The target was a DUF4314 domain-containing protein from Lysinibacillus: MSAFIQELVEGRKAIFVGGATVITRRGIDDPYSPIKEGTKGKVMHVDDIGTVHIFWENGLCLGAALEDNVEIYV

The starting binder was a nanobody of 116 residues: EVQLQASGGGLVQAGGSLRLSCAASRSNFRILFMGWYRQAPGKQRELVASIYSNGSTDYPDSVKGRFAISRDNAENTVYLQMNSLKPEDTAVYYCNTWVDGGEDFWGQGTQVTVSS

A model of the two together, with the target as the first chain:
Amino acid sequence: MSAFIQELVEGRKAIFVGGATVITRRGIDDPYSPIKEGTKGKVMHVDDIGTVHIFWENGLCLGAALEDNVEIYV
Amino acid sequence: EVQLQASGGGLVQAGGSLRLSCAASRSNFRILFMGWYRQAPGKQRELVASIYSNGSTDYPDSVKGRFAISRDNAENTVYLQMNSLKPEDTAVYYCNTWVDGGEDFWGQGTQVTVSS
């Protein structure tokens, strides 16, 4: 993993702390567990490849990769 | 509104154990998440244990293997078993619930002090 990617991952760990509330404003298109736009979630943790593991309010667990739409909600 | 009552804090020697309890009031909200946070003076509040409506649990590395969260569904109560306590675990511990619609509710804190 390049140093640039490692810095991005560390940045996500600092932003998406466990227990933070997040939202996906564009949704996450997943073939198994799609998350529709406007869905809120609770951050579980961020793993070493930068995936934010999220428990979504619809009851699904789906990680948001570096390219997925997720942001801190309030 | 969900009202939360946390209890079980206290003073304990390093290496000791404590069990915290958090009772949630009955409400029309569907509880999606119950968690324990802690905040030490001058530090940000951090999540130290979580239990989700699907039964899964999660912990940060700083407490993994030492802390265990459990839930009594019949009583709307969650517990935090804290073992092998260290002085750095000293903090005010808060319980929290997150409900459908995305709203958080917080209990009053309970002080845990671990003597060196």

Residues are numbered sequentially along each chain, not by an antibody scheme. The structures and the effect of each mutation were inferred by computation rather than measured.

The site lay mostly on the target's strands, where Lys40 and Lys42 offered positive charge and Met44 and Phe55 a hydrophobic patch. In the starting nanobody, Leu32 and Phe33 of CDR1 rested against target Glu57 and Lys42, respectively. From CDR2, Tyr52 covered the hydrophobic patch, Asn54 met target Phe55, and Asp58 hydrogen-bonded to target His45.

From CDR3, Trp98 lay across target Lys40, Gly41, Lys42 and Glu57, the Gly101 backbone hydrogen-bonded to target Lys40, and Asp104 formed a salt bridge with target Lys42. Framework residues Tyr37 and Leu47 met target Gly19 and Gly18. Each trial was made on the best design so far, called the baseline.

## Trial 1: Position 98

Trp98Phe was predicted to be roughly affinity-neutral and was not kept. The smaller ring covered the same target residues as tryptophan, suggesting that the full indole was unnecessary. Elsewhere, binder Asp104 gained a hydrogen bond to target Thr21, while binder Asp58 lost its bond to His45.

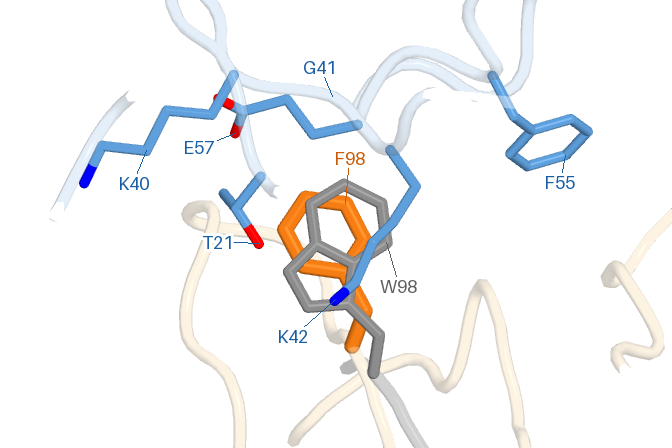
Trp98Phe near target Lys40, Lys42 and Glu57, with the old side chain gray, the new one orange and target residues blue. In every panel, a dashed line is a polar contact in that particular model; a bond that most other predictions lack is treated as absent in the text.

## Trial 2: Position 54

Asn54Ser was expected to disfavor complex formation, so the baseline stood. Asparagine had rested on target Phe55, which the shorter serine may have reached less well. The variant could not be placed reliably on the target, leaving that explanation tentative.

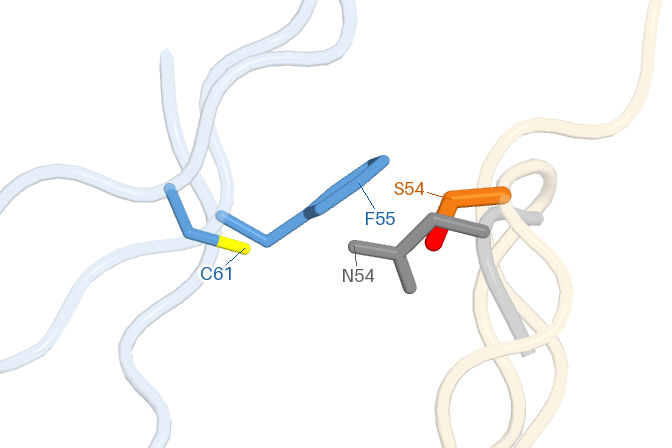
Asn54Ser beside target Phe55 and Cys61.

## Trial 3: Positions 52, 53, 101 and 104

With Tyr52Asn + Ser53Asn + Gly101Tyr + Asp104Glu in place, predicted engagement was far worse than for the baseline. No dependable binding geometry emerged. The set removed the ring covering target Met44 and Phe55 and lengthened the acid paired with target Lys42, but the loss could not be assigned to one mutation.

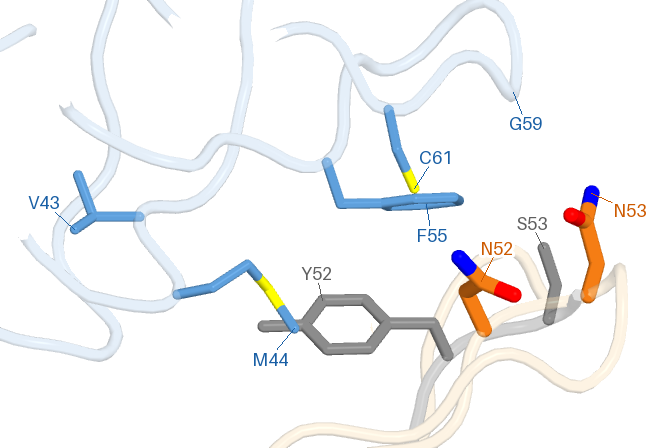
Tyr52Asn + Ser53Asn near target Val43, Met44 and Phe55.

## Trial 4: Positions 56, 96, 98 and 101

Ser56Thr + Asn96Asp + Trp98Phe + Gly101Ser was computed to be affinity-enhancing and became the baseline. Binder Asn96 had lacked a steady partner, whereas Asp96 joined Asp104 in forming salt bridges with target Lys42. Binder Tyr37 also gained a hydrogen bond to that lysine. Thr56 grazed target Met44, and Ser101 brushed target Glu57 in place of the earlier backbone bond to Lys40.

Phe98 kept its packing, and the exchange of hydrogen bonds seen in trial 1 recurred. Since Trp98Phe alone had been neutral, the added charge pairing was a plausible source of the gain, although Asn96Asp was not tested alone.

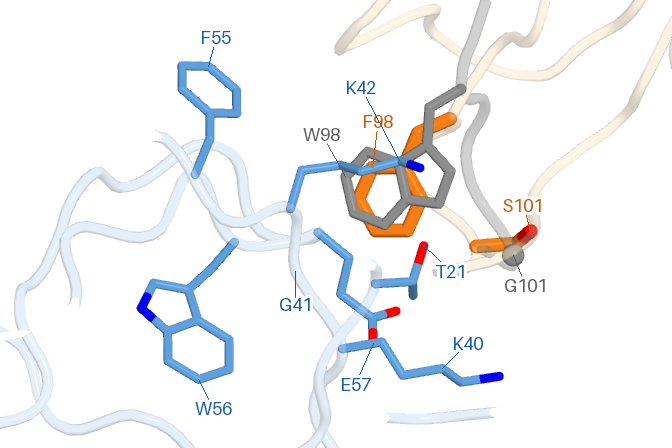
Trp98Phe + Gly101Ser near target Lys40, Gly41, Lys42 and Glu57.

## Trial 5: Positions 54, 96, 98 and 101

Asn54Ser + Asp96Asn + Phe98Trp + Ser101Arg was predicted to disfavor complex formation strongly and was discarded. Its contacts were uncertain. It repeated the unfavorable serine at 54, neutralized a partner of target Lys42 and added a positive charge to a loop facing target lysines, any of which may have contributed.

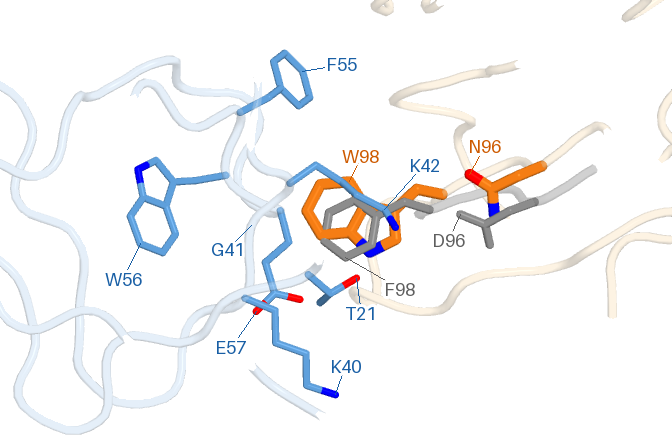
Asp96Asn + Phe98Trp near target Thr21, Lys40 and Lys42.

## Trial 6: Positions 33, 58 and 104

With Phe33Val + Asp58Arg + Asp104Tyr, modelled engagement fell far below the baseline, and no reliable arrangement was found. Target Lys42 stood to lose both the ring of binder Phe33 and the charge of binder Asp104. Valine is much shorter than phenylalanine, and tyrosine cannot replace a carboxylate in a salt bridge.

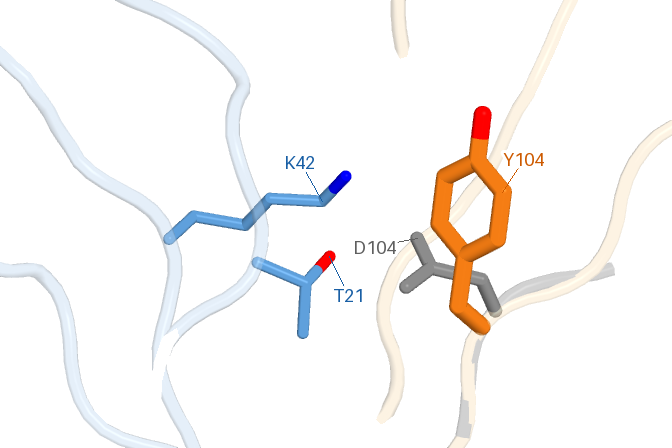
Asp104Tyr, overlaid on the baseline pose, beside target Thr21 and Lys42.

## Trial 7: Position 33

Phe33Glu was predicted to be sharply affinity-reducing, and phenylalanine stayed. An acid might seem a natural partner for target Lys42, but the variant had no trustworthy placement. Lysine carries a long hydrocarbon stem beneath its charge, and the result suggested that position 33 served to supply nonpolar packing against it.

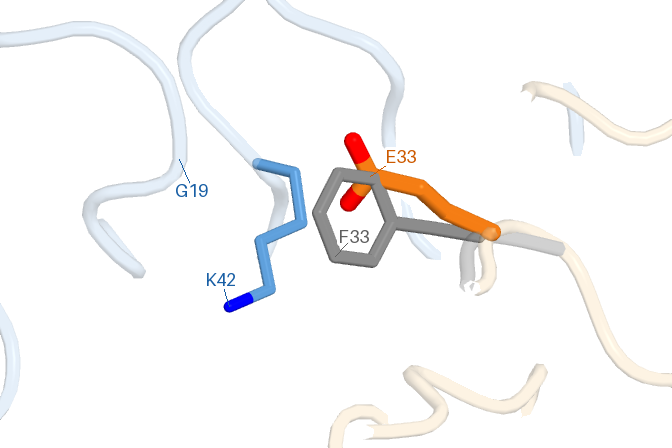
Phe33Glu, overlaid on the baseline pose, near target Gly19 and Lys42.

## Trial 8: Positions 33, 53, 96 and 102

Phe33Tyr + Ser53Gly + Asp96Asn + Gly102Ser was expected to hinder complex formation greatly and was not kept. The new contacts could not be resolved. Removing the Asp96 charge and adding a hydroxyl to Phe33 both altered the surroundings of target Lys42. Binder Ser53 and Gly102 had made only light contact, although exchanges involving glycine can also change loop shape.

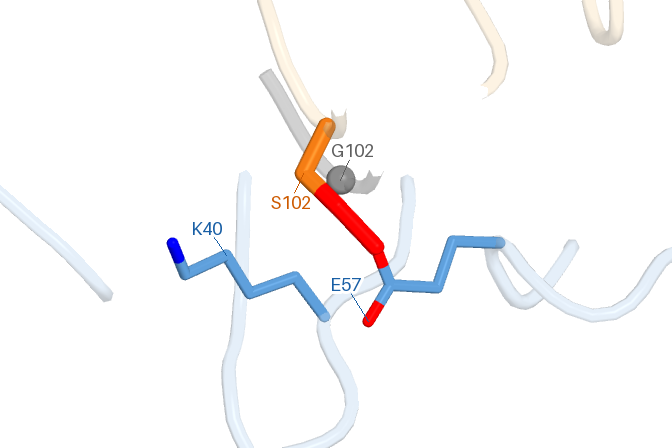
Gly102Ser near target Lys40 and Glu57.

## Trial 9: Position 52

With Tyr52Met in place, the target was predicted to be engaged less well than by the baseline. Methionine still lay against target Met44 and Phe55, and binder Leu47 gained contact with target Gly19, so the contacts alone did not explain the decline. A flexible chain may have suited this patch less well than a rigid ring.

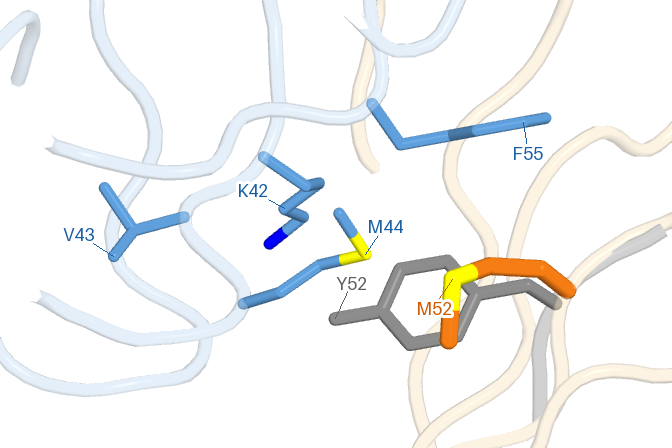
Tyr52Met beside target Lys42, Met44 and Phe55.

## Trial 10: Positions 33, 52 and 53

Phe33Leu + Tyr52Leu + Ser53Thr was computed to be strongly affinity-reducing and was dropped. The nanobody shifted on the target: Leu33 left target Lys42 for Met44 and Phe55, Leu52 retained only Phe55, and Thr53 had no steady partner.

In the framework, Tyr37 lost its hydrogen bonds to target Gly19 and Lys42 and replaced Leu47 against target Gly18, while Gln44 reached target Ala14 and Val17. Hydrophobic character at 33 and 52 was apparently not enough to hold this variant in the original orientation.

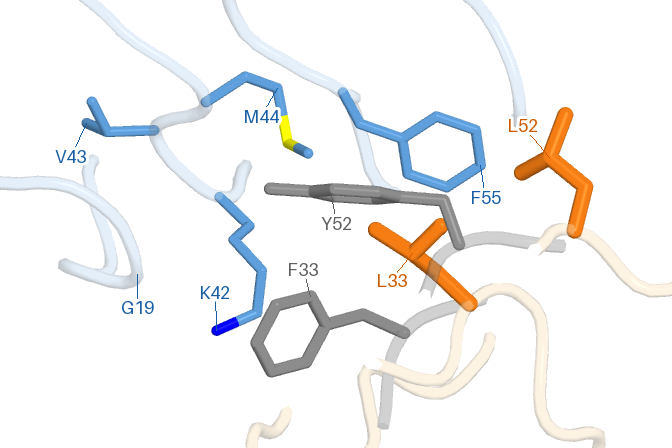
Phe33Leu + Tyr52Leu near target Gly19, Lys42, Met44 and Phe55.

## Trial 11: Positions 32, 58, 102 and 104

Leu32Ile + Asp58Ser + Gly102Trp + Asp104Asn was predicted to weigh heavily against complex formation, and the baseline remained. No well-defined complex resulted. Asparagine at 104 could not preserve the salt bridge to target Lys42, and tryptophan at 102 may have crowded target Lys40 and Glu57, which glycine had only skimmed.

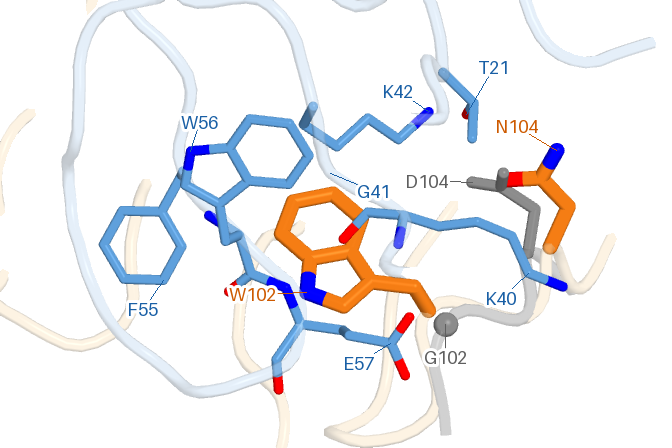
Gly102Trp + Asp104Asn, overlaid on the baseline pose, near target Thr21, Lys40, Lys42 and Glu57.

## Trial 12: Positions 32, 52 and 98

With Leu32Arg + Tyr52Ile + Phe98Ser, computed engagement was far poorer than the baseline's, and the binding geometry was uncertain. Each mutation replaced a packing residue. Arginine put a charge where leucine had met target Phe55 and Glu57, and the rings at 52 and 98 disappeared, probably stripping away much of the complementary surface.

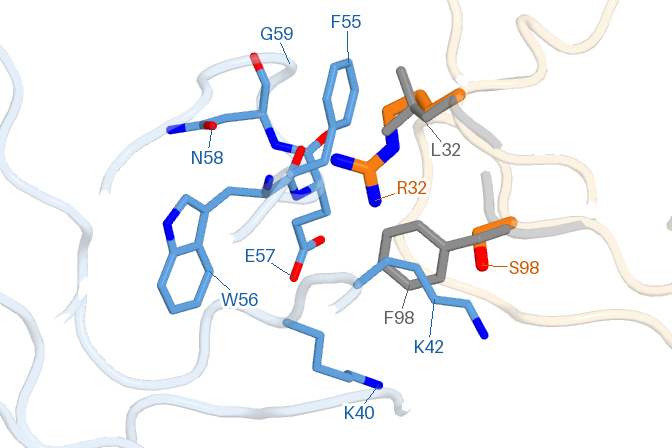
Leu32Arg + Phe98Ser, overlaid on the baseline pose, near target Lys40, Lys42, Phe55 and Glu57.

## Trial 13: Position 52

Tyr52Phe was predicted to be affinity-enhancing and was carried forward. Without its hydroxyl, the ring kept target Met44 and Phe55 and also reached Lys42. Binder Phe33 gained packing against target Gly19 and binder Thr56 against Met44, although Tyr37 of the framework lost its hydrogen bond to Lys42. Taken with the methionine result, this suggested a preference for a side chain both aromatic and nonpolar.

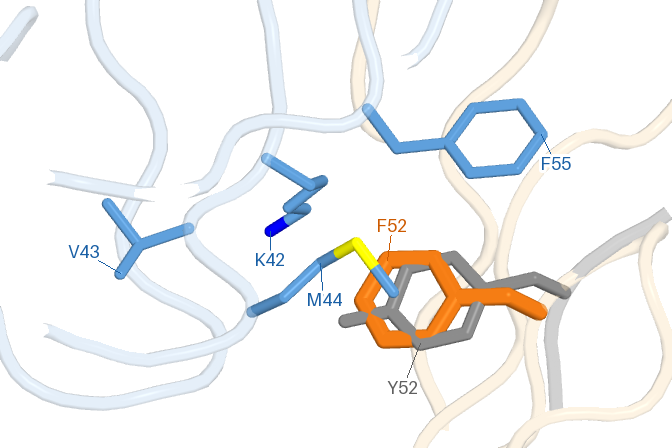
Tyr52Phe beside target Lys42, Met44 and Phe55.

## Trial 14: Positions 52, 58, 98 and 101

Phe52Tyr + Asp58Asn + Phe98Tyr + Ser101Asp was expected to disfavor complex formation severely relative to the new baseline. It gave no credible placement. The set undid the preceding gain and added a hydroxyl to the ring lying on target Thr21, Lys40, Gly41, Lys42 and Glu57. Burying that polar group may have been costly, but its effect was not isolated.

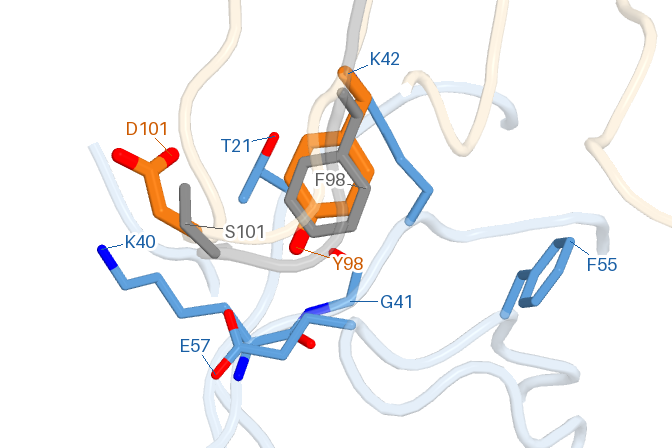
Phe98Tyr + Ser101Asp near target Thr21, Lys40, Lys42 and Glu57.

## Trial 15: Positions 33, 52 and 53

With Phe33Tyr + Phe52Tyr + Ser53Gly in place, predicted engagement was far weaker than for the baseline. Tyr33 kept target Lys42 but lost Gly19, and Tyr52 kept target Met44 and Phe55 but lost Lys42. Gly53, like serine, only grazed target Phe55. The hydroxyls seemed to interfere with close packing, although greater loop flexibility could also have mattered.

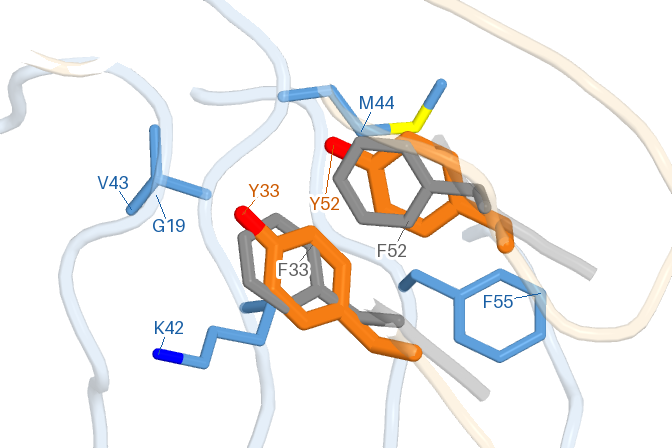
Phe33Tyr + Phe52Tyr near target Gly19, Lys42, Met44 and Phe55.

## Trial 16: Position 32

Leu32Phe was modelled as affinity-reducing, and leucine was retained. The ring kept the contacts with target Phe55 and Glu57 and extended to Gly59. The contacts did not account for the decline, and a broader footprint was evidently no guarantee of a better design.

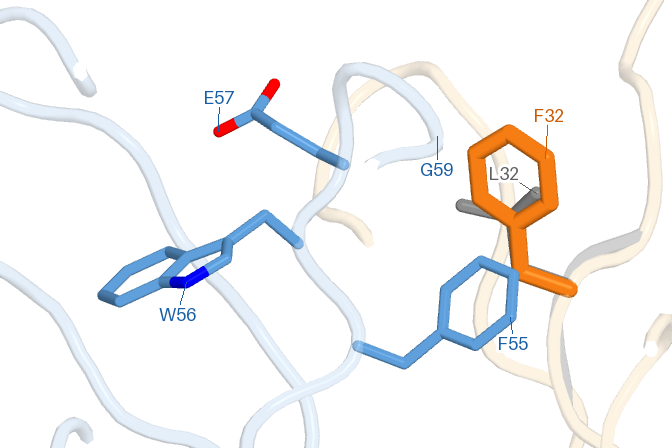
Leu32Phe beside target Phe55, Glu57 and Gly59.

## Trial 17: Positions 30, 58, 98 and 104

Arg30His + Asp58Tyr + Phe98Arg + Asp104Gln was predicted to disfavor complex formation by a wide margin and was set aside. Its contacts could not be established. Arginine replaced the ring next to target Lys40 and Lys42, while glutamine removed an acidic partner of Lys42, making charge mismatch a reasonable but unproven explanation.

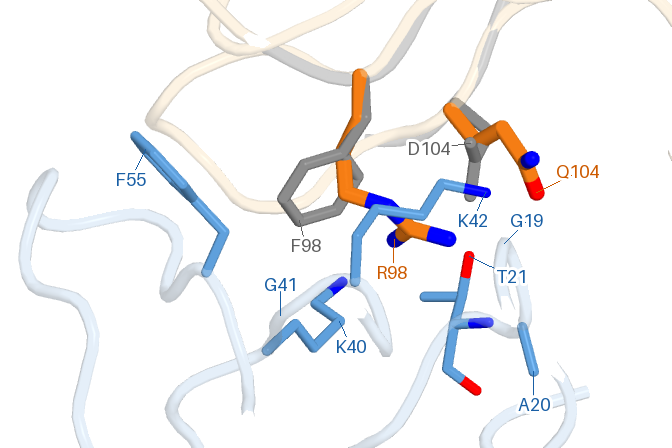
Phe98Arg + Asp104Gln, overlaid on the baseline pose, near target Thr21, Lys40 and Lys42.

## Trial 18: Position 52

With Phe52Thr, modelled engagement was far worse than the baseline's. Threonine still met target Met44 and Phe55 but no longer reached Lys42. Binder Phe33 and Thr56 also lost their packing on target Gly19 and Met44, respectively.

New contacts from binder Tyr37, Asp58 and Gly102 to target Gly19, His45 and Glu57 did not compensate. A small, branched side chain probably could not fill the space the ring had occupied.

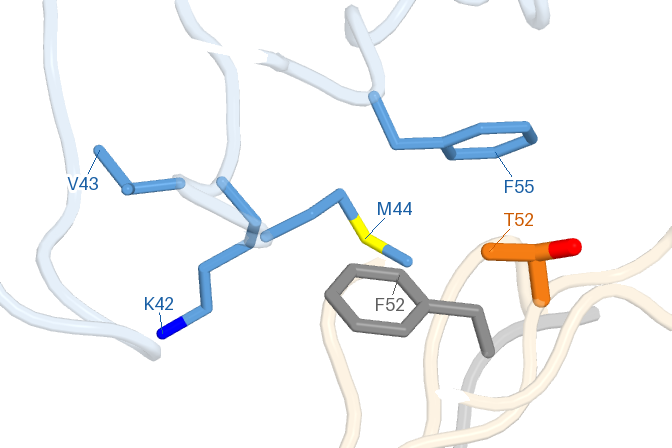
Phe52Thr beside target Lys42, Met44 and Phe55.

## Trial 19: Positions 28, 57 and 58

Asn28Asp + Thr57Ile + Asp58Val was predicted to be affinity-enhancing and became the baseline. Binder positions 28 and 57 had no steady target contact before or after, and Val58 only brushed target Met44, as aspartate had. Binder Leu47 gained packing on target Gly19. Removing a charge beside the hydrophobic methionine may have helped, but the contacts explained little and no mutation could be credited individually.

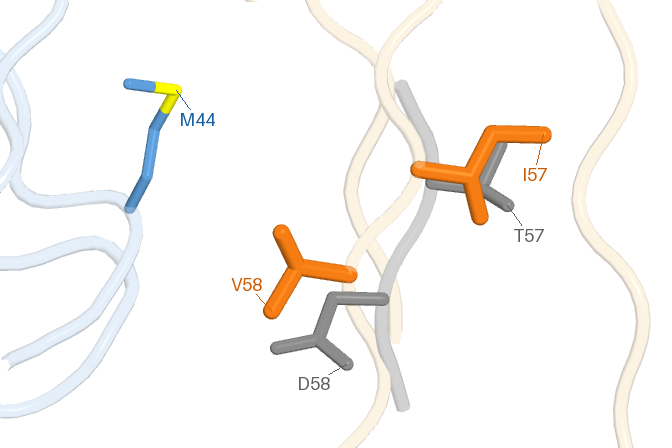
Thr57Ile + Asp58Val near target Met44.

## The resulting design

The best design was that of trial 19, which was predicted to bind far better than the starting nanobody. It carried Asn28Asp + Tyr52Phe + Ser56Thr + Thr57Ile + Asp58Val + Asn96Asp + Trp98Phe + Gly101Ser.

Its sequence was: EVQLQASGGGLVQAGGSLRLSCAASRSDFRILFMGWYRQAPGKQRELVASIFSNGTIVYPDSVKGRFAISRDNAENTVYLQMNSLKPEDTAVYYCDTFVDSGEDFWGQGTQVTVSS

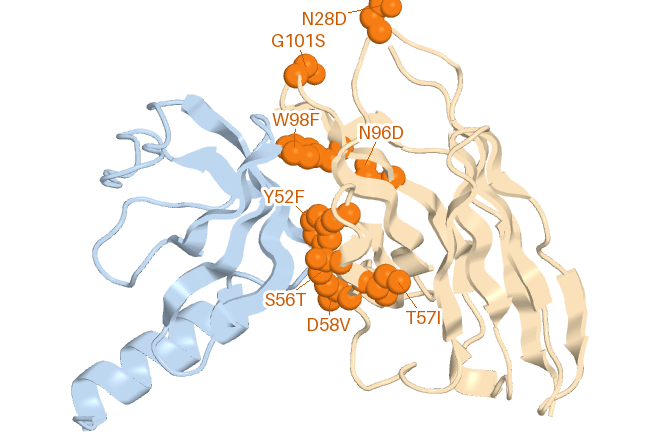
The whole final complex, with the target pale blue, the binder pale orange and side chains that differ from the start as orange spheres.

## What the target asked of a binder

The predictions favored a binder that surrounded target Lys42 with both acids and nonpolar rings. Binder Asp96 and Asp104 paired with its charge, with Asp104 also bonding to target Thr21, while Phe33, Phe52 and Phe98 packed against it. Phenylalanine was the best residue tried at 52, where it also covered target Met44 and Phe55. At 98, phenylalanine and tryptophan were comparable in the starting design.

Around this center, the predictions favored keeping binder Leu32 and Asn54 against target Phe55. Framework Tyr37 and Leu47 met the target around Gly18 and Gly19 but were never mutated. Valine at binder position 58 was favored only as part of a set.

The single mutations to avoid, by these predictions, were glutamate at 33, methionine or threonine at 52, phenylalanine at 32 and serine at 54. With less certainty about individual causes, the predictions also disfavored combinations that removed an aspartate from 96 or 104, put tyrosine at 33 or 98, or gave up the ring at 98.